The target is putative roundabout-like 2 from Decapoda, possibly a single domain of it: MIRDIVTCKALPPFPLTPLSPSRWPGEGREPRITEHPTNWTVPRNDPVTLNCGTEGRPEPVITWYKDGVPVKPSPHRFILPTGSLFFLKVTQSKKENDAGIYWCVSTNRLGSARSQNASLQIAFLRDDFRTSPTGTRVVAGERAELECSPPRGHPEPLVLWMKDGNKLPLDHRVYVGEGGKLILTETLQTDEGSYTCVASNLVGTRFSEPAILAVQGKEKAF

The starting design is a 90-residue minibinder: RRRRRRSRKLFRRIERKLRRAFREVQAFSDGGDGSDDEILSILRNLLQEAVALLGGDDDLSPREKKELYRELPPLISELMRMLRRRRRRQ

Here is the predicted structure of the unmutated complex.
Amino acid sequence: MIRDIVTCKALPPFPLTPLSPSRWPGEGREPRITEHPTNWTVPRNDPVTLNCGTEGRPEPVITWYKDGVPVKPSPHRFILPTGSLFFLKVTQSKKENDAGIYWCVSTNRLGSARSQNASLQIAFLRDDFRTSPTGTRVVAGERAELECSPPRGHPEPLVLWMKDGNKLPLDHRVYVGEGGKLILTETLQTDEGSYTCVASNLVGTRFSEPAILAVQGKEKAF
Amino acid sequence: RRRRRRSRKLFRRIERKLRRAFREVQAFSDGGDGSDDEILSILRNLLQEAVALLGGDDDLSPREKKELYRELPPLISELMRMLRRRRRRQ
């Protein structure tokens, strides 16, 4: 019975030999995608590249699609010789909106291959904090909290804190809690100062109005 | 190893041409009349010239050209960001 030869994977006595005649040197080979585009979120007017790598013989031609429609070259976007779609500037206006779902298709006489979908989204960051810190007075040794809800943004902004114009070092005693609030579990007199909530994403950085943390010594807490 | 040095030499020559032309675009923009569309046209033409110079070099293998083509977008993107920073200062 020839079950192991016919029905099983062939043992690789020639690991460099292709299993198909189309894999010999000089033979044609249908296209395949070797590098897929990935998702991007970029500010309006920023450059971005959607990569598309391909192999095939004859060398395949790359076309791009956005939301099911072929992408045409324009003054601000090009298909490079590598097949990648390069935006000199991502445009969003009444006439043209580069945000959407993209994919590339690689084609030669022997077939075609399609990439995965890749989203291109527009980043933003509003100016106003949803909640700013306010001045707070505590007694040394007590817990203190300074509220901060960052401005609305996409991607969600990262929150960090400054004290007296310098980045605030964090540890187990001084840390950022849920929603961006600053937590001091046991205050020291040296914690007194001017605190600013800082929110940033790839669009930019926003600073809250400063808030004073006043710390009373235990002697004053009488 | 020698082909790697030669391809880097060509790319540095292309990079210097792009940076020289970029300074011309800055001078044009500093004159206050450069529209975004004119600046984009200049950068597009520079990119197309760089692609043509790489494609026309018979000493580079197709793999070497592919590697160098992938270095062009970061360079152009850097130049574009520099132009935008300058305009924001106004």
């Amino acid at each position: 019975m020839i079950r192991d030869i016919v029905t099983c994977k062939a043992l690789p006595p020639f690991p460099l030999t292709p299993l198909s005649p189309s894999r010999w040197p000089g033979e044609g080979r249908e296209p395949r995608i070797t590098e897929h585009p990935t998702n991007w979120t970029v500010p309006r007017n920023d450059p971005v590249t959607l990569n598309c790598g391909t192999e095939g013989r004859p060398e395949p031609v790359i076309t791009w699609y956005k939301d099911g429609v072929p992408v045409k070259p324009s003054p601000h976007r090009f298909i490079l010789p590598t097949g990648s779609l390069f935006f000199l500037k991502v445009t969003q206006s009444k006439k043209e909106n580069d945000a959407g779902i993209y994919w590339c298709v690689s084609t030669n006489r022997l077939g075609s291959a399609r990439s995965q979908n890749a989203s291109l989204q527009i980043a933003f960051l509003r100016d106003d904090f949803r909640t700013s810190p306010t001045g707070t007075r505590v007694v040394a040794g007590e817990r203190a909290e300074l509220e901060c809800s960052p401005p609305r943004g996409h991607p969600e902004p990262l929150v960090l804190w400054m004290k007296d114009g310098n980045k605030l070092p964090l540890d187990h005693r001084v840390y950022v809690g849920e929603g961006g609030k600053l937590i001091l579990t046991e205050t020291l007199q040296t914690d007194e100062g001017s605190y600013t909530c800082v929110a940033s994403n790839l669009v930019g950085t926003r600073f809250s109005e400063p808030a004073i943390l006043a710390v009373q010594g235990k002697e004053k807490a009488f | 190893r020698r082909r790697r040095r030669r391809s880097r030499k060509l790319f540095r020559r292309i990079e210097r041409k792009l940076r020289r032309a970029f300074r011309e675009v800055q001078a044009f923009s500093d004159g206050g009349d450069g529209s975004d569309d004119e600046i984009l046209s200049i950068l597009r033409n520079l990119l197309q010239e760089a692609v043509a110079l790489l494609g026309g070099d018979d000493d580079l293998s197709p793999r070497e050209k592919k590697e160098l083509y992938r270095e062009l977008p970061p360079l152009i993107s850097e130049l574009m960001r520099m132009l935008r920073r300058r305009r924001r200062r106004q």

The site centres on the target's hydrophobic strand residues F78, L80 and F86. Around them lie its loop residues P47, P75, P81 and L88, and charged groups including E35, D46 and K89. The binder covers this surface with helices 2 and 3. All structures and binding effects here are computed, not measured. Each step edits the running best, which is initially the starting design.

Binder K17, in helix 1, has no consistent contact with the target. Is K17->E predicted to hurt binding?

Result: Yes, predicted binding suffers greatly, and no reliable bound arrangement emerges. Contacts do not explain this, though reversing the charge might disturb the binder itself.

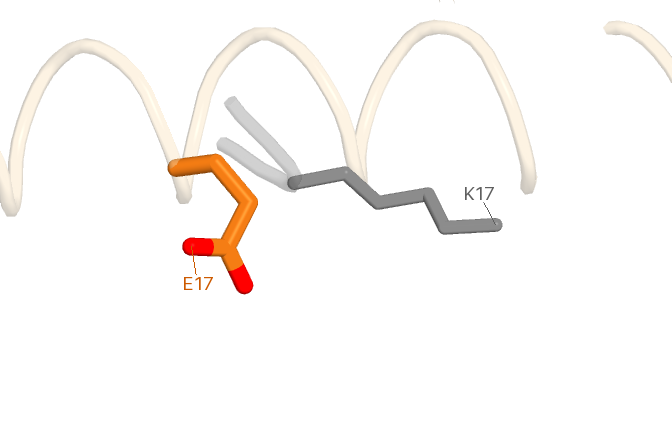
K17->E, with the old side chain gray and the new one orange; target residues, blue in close-ups, are too distant to appear. Only one of the repeated predictions is pictured each time, with dashes for its possible hydrogen bonds; the text follows the consensus of the predictions, so the two can differ.

Binder L40, in helix 2, rests against target H76, L88 and K89. Should we expect L40->Q to boost binding?

Result: No, expect a decline. The binder's placement becomes uncertain, perhaps because a polar amide replaces leucine's hydrophobic packing poorly.

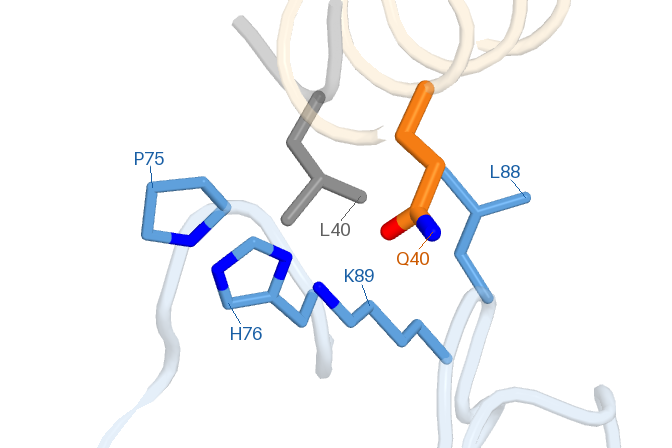
L40->Q beside target P75, H76, L88 and K89.

Binder R84, in helix 3, lies against target N45, hydrogen-bonds to its backbone and forms a salt bridge with target D46. Would passing over R84->S mean missing a better binder?

Result: No, predicted binding is about the same, so R84 stays. Serine only grazes N45 and D46, and binder Y69 loses contact with target T82. Arginine's polar links here appear dispensable.

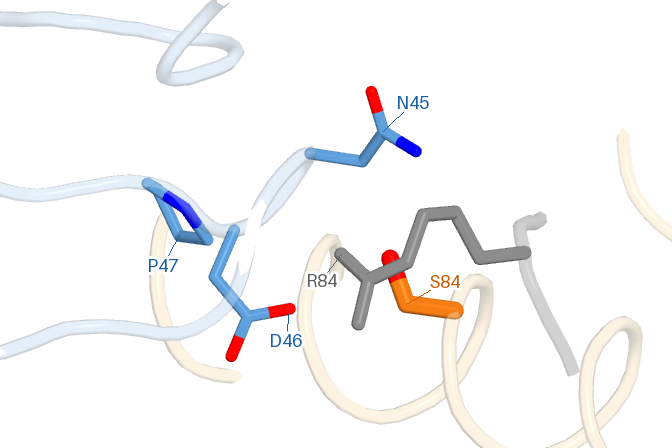
R84->S beside target N45, D46 and P47.

Binder L47, in helix 2, sits on target F78 and F86, while K66, in helix 3, brushes target T54 and T82. Does L47->Y + K66->W hurt or help?

Result: It hurts predicted binding badly, leaving no dependable pose. Two bulky rings may crowd the interface, but their effects cannot be separated.

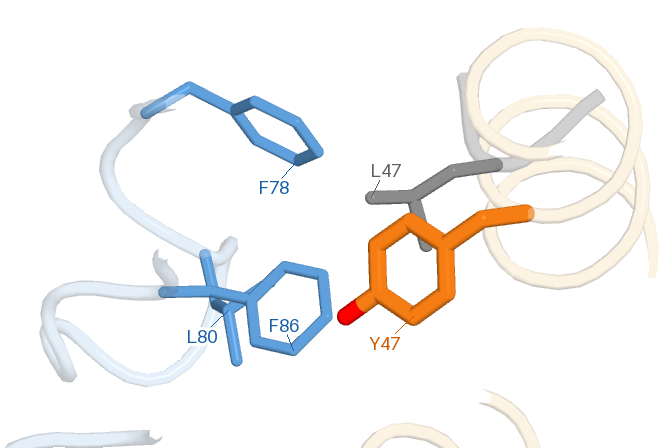
L47->Y beside target F78, L80 and F86.

Return to binder L40, against target H76, L88 and K89. Does L40->W leave binding unchanged?

Result: No, predicted binding goes down, and the docking is uncertain. Tryptophan is hydrophobic, but its broad ring may fit less well than leucine.

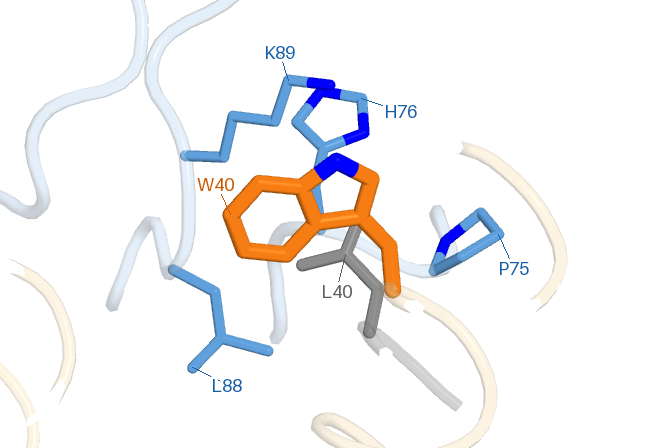
L40->W beside target P75, H76, L88 and K89.

Binder R81, in helix 3, only just reaches target P47. Relative to the running best, would R81->Y raise or lower binding?

Result: It is predicted to raise it, and the edit is carried forward. Tyrosine settles against target D46 and P47, although binder L40 loses contact with target L88. Aromatic rings often pack well on proline, which may explain the gain.

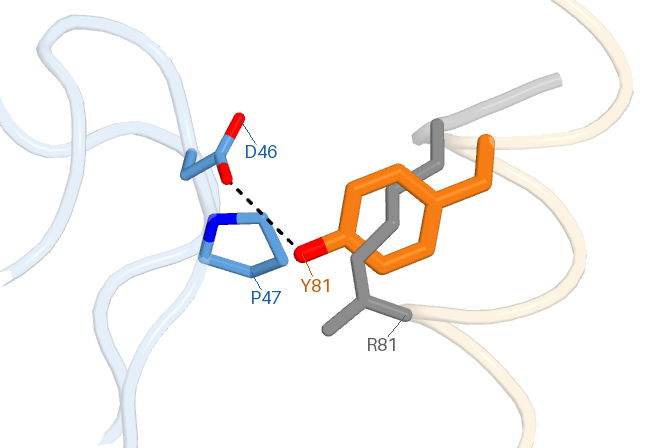
R81->Y beside target D46 and P47.

Binder M80, also in helix 3, makes glancing contact with target L88. Does M80->G hurt binding?

Result: Yes, predicted binding falls sharply, with no trustworthy placement. Glycine removes the side chain and tends to destabilize helices, so both packing and helix 3 may suffer.

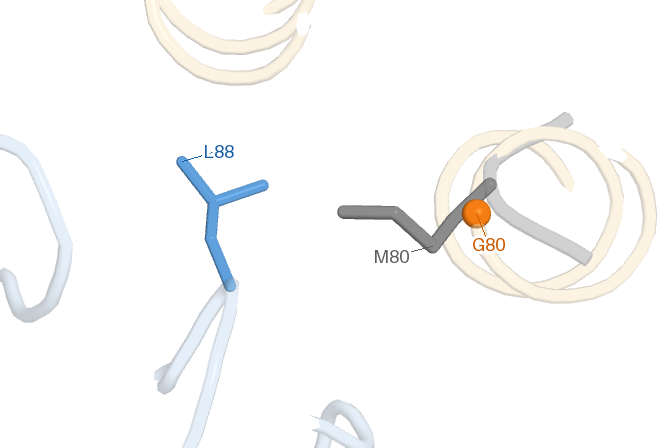
M80->G beside target L88.

Binder Y69, in helix 3, leans on target P81 and T82. Should we expect a boost from Y69->E?

Result: No, expect a steep decline. The modelled complex is unreliable, plausibly because charged glutamate cannot cover the proline as a ring does.

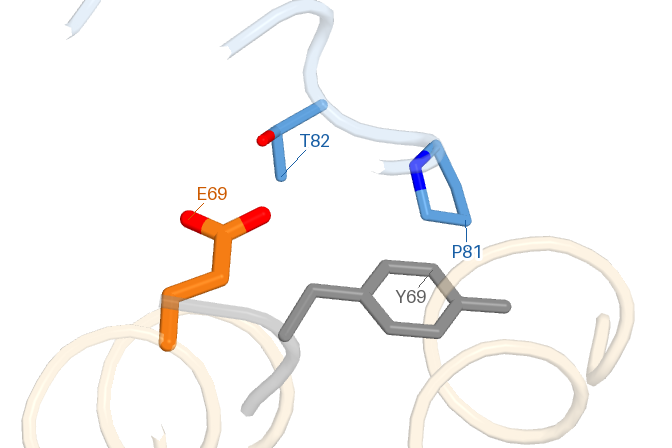
Y69->E, laid onto the earlier design's pose, beside target P81 and T82.

Binder R44, in helix 2, touches target F78, and P73, in helix 3, fits against target L80 and F86. Would skipping R44->E + P73->L mean missing a better binder?

Result: No, predicted binding is far weaker, with no clear docking. The charge reversal, extra bulk over the central patch, or both could be responsible.

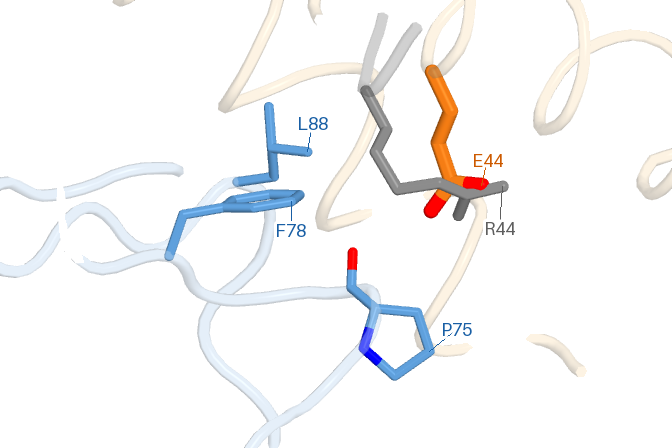
R44->E, laid onto the earlier design's pose, beside target P75, F78 and F78's fellow site residue L88.

Binder L47 still sits on target F78 and F86, and binder K66 now rests on target T82. Does L47->W + K66->T help or hurt?

Result: It hurts predicted binding severely, and the binder finds no convincing position. Tryptophan may be too large for the centre, though the loss of lysine could also matter.

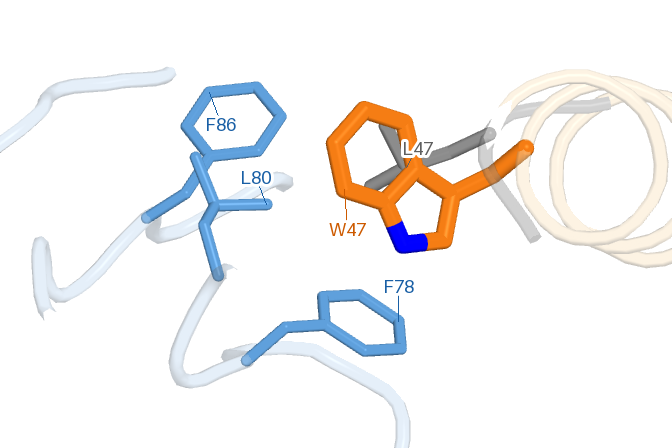
L47->W, laid onto the earlier design's pose, beside target F78, L80 and F86.

Now the binder's leucine over target F78 and F86 changes alone. Does L47->F leave binding unchanged?

Result: No, predicted binding goes down. Phenylalanine keeps both contacts and adds target L80, so touching more does not guarantee a better fit. Every design tried with a ring here fares worse, suggesting that leucine's size and shape suit this spot.

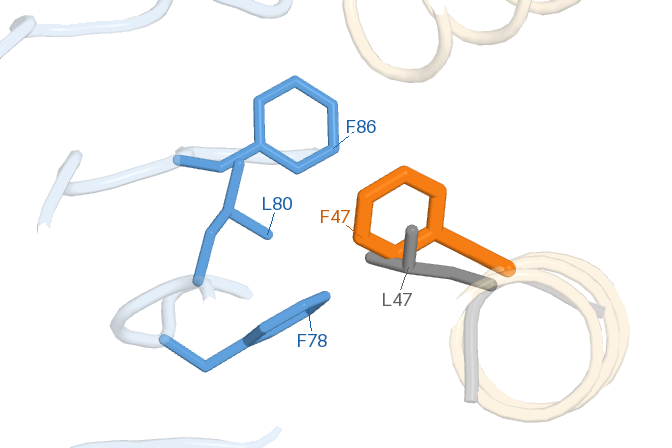
L47->F beside target F78, L80 and F86.

Binder D36, in helix 2, skims target K89, while binder Y69 lies on target P81 and T82. Would D36->E + Y69->W raise or lower binding relative to the running best?

Result: It is expected to lower it. E36 has no stable contact, while W69 keeps tyrosine's partners and adds target L80. Binder L43 and M80 gain packing on target L88, but binder R44, V51 and R70 lose their links to target F78, P81 and E35, respectively. The larger ring may shift the binder, though neither edit is isolated.

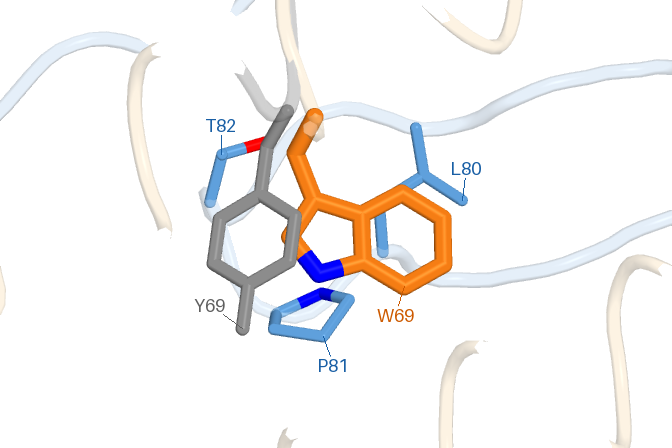
Y69->W beside target L80, P81 and T82.

Binder L43, in helix 2, has no lasting contact with the target in the running best. Does L43->N hurt binding?

Result: Yes, predicted binding suffers greatly, and the pose becomes doubtful. Direct contacts offer no explanation. Leucine may support the binder's fold in a way that polar asparagine, a poor helix former, cannot.

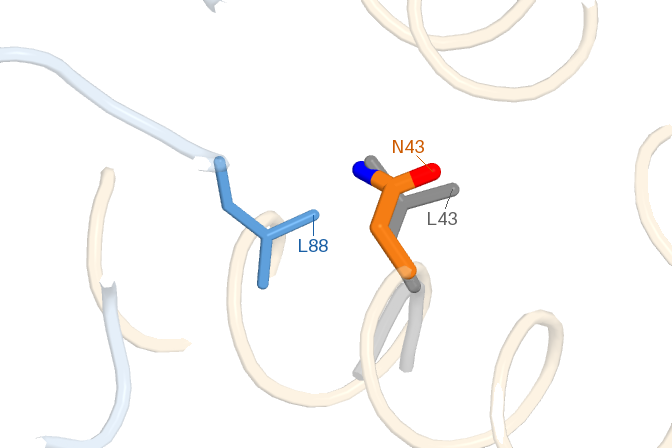
L43->N beside target L88.

Binder R70, in helix 3, forms a salt bridge with target E35. Should we expect R70->I to boost binding?

Result: No, expect a large decline, with no reliable complex. Isoleucine is short and uncharged, so losing the pairing with E35 is a likely cause.

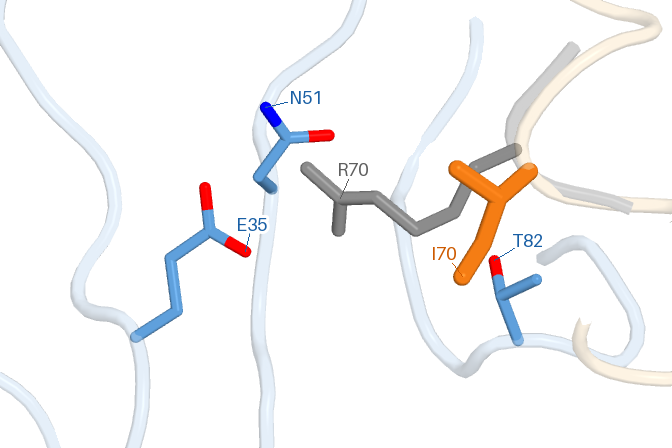
R70->I beside target E35, N51 and T82.

Binder Q48, in helix 2, lightly touches target F78. Would leaving out Q48->L mean missing a better binder?

Result: Yes, it is predicted to bind better and becomes the running best. Leucine still only grazes F78, so contacts do not explain the gain. It may steady the helix or suit the nonpolar surroundings.

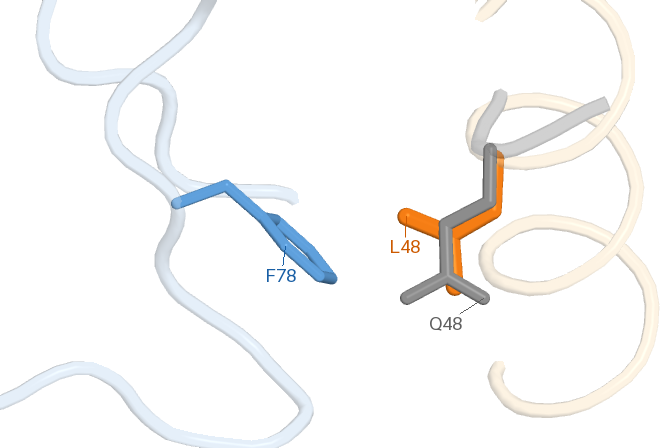
Q48->L beside target F78.

Binder L48 brushes target F78, and binder M80 brushes target P47 and L88. Does L48->V + M80->I hurt or help?

Result: It helps predicted binding, and both edits are carried forward. V48 now packs against F78, and I80 against P47 and L88. Binder D37 gains a salt bridge with target K89, binder V51 reaches F78, and binder R44 trades F78 for a hydrogen bond to the backbone of target P75. The compact, branched side chains may seat the helices more snugly, but neither edit can take the credit alone.

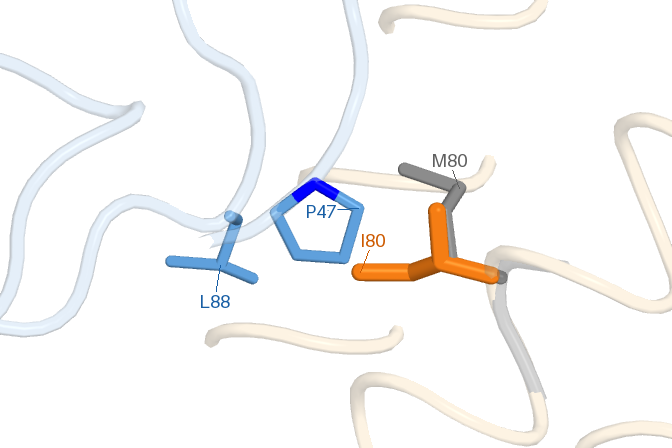
M80->I beside target P47 and L88.

In this running best, binder L40 rests on target K89. Does L40->W leave binding unchanged in the new setting?

Result: No, predicted binding goes down again. Tryptophan reaches target H76, L88 and K89, but the salt bridge from binder D37 to K89 disappears. Both attempts suggest that the ring is too bulky here.

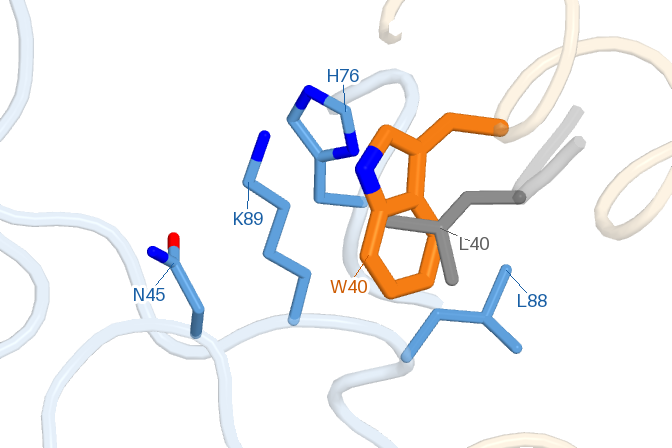
L40->W beside target N45, H76, L88 and K89.

Binder R44 now lies along target P75 and L88 and hydrogen-bonds to the P75 backbone. Would R44->V raise or lower binding relative to the running best?

Result: It is expected to lower it greatly, leaving no well-defined pose. Valine lacks arginine's reach and hydrogen-bond donors, as did the earlier glutamate, so those features or the positive charge probably matter.

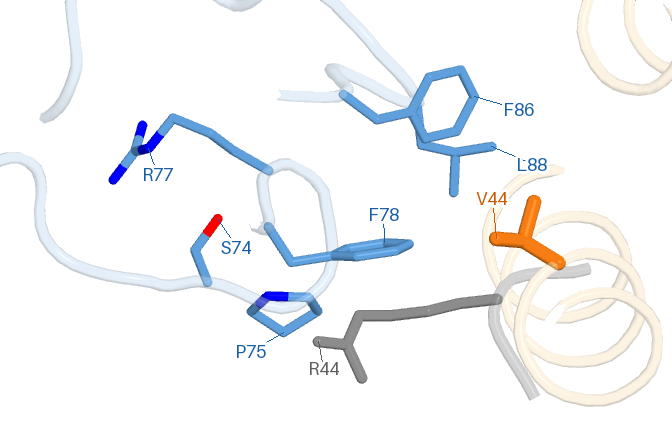
R44->V beside target S74, P75, R77, F78, F86 and L88.

The overall best carries Q48->V + M80->I + R81->Y, has a confidently modelled interface and is predicted to bind far better than the start: RRRRRRSRKLFRRIERKLRRAFREVQAFSDGGDGSDDEILSILRNLLVEAVALLGGDDDLSPREKKELYRELPPLISELIYMLRRRRRRQ

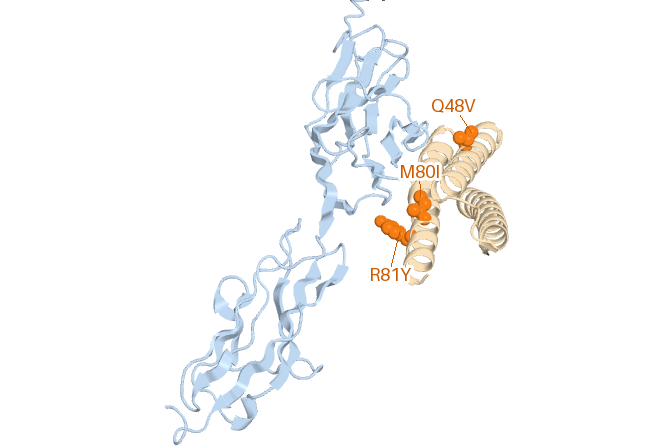
The final complex, with the target pale blue, the binder pale orange and side chains that differ from the start as orange spheres.

The predictions favor modestly sized nonpolar side chains over the target's F78, L80 and F86, supplied by binder L47, V48, V51, P73 and I76. Binder I80 extends this surface to target P47 and L88, and leucine is preferred over glutamine or tryptophan at binder position 40. Tyrosines suit the flanking prolines, with binder Y69 on target P81 and binder Y81 on target P47.

They also favor arginine at binder position 70, pairing with target E35, and at 44, reaching the backbone of target P75. Binder D37 and K66 form salt bridges with target K89 and E59, though neither is tested alone, while binder position 84 tolerates serine.

The predicted changes to avoid in the binder are rings at 47, glutamate at 69, glycine at 80 and short hydrophobic replacements for R44 or R70. Binder K17 and L43 are also worth keeping, even without steady target contacts. Extra contacts from a larger side chain are no guarantee of better predicted binding, which seems to depend on how well both helices sit on the site.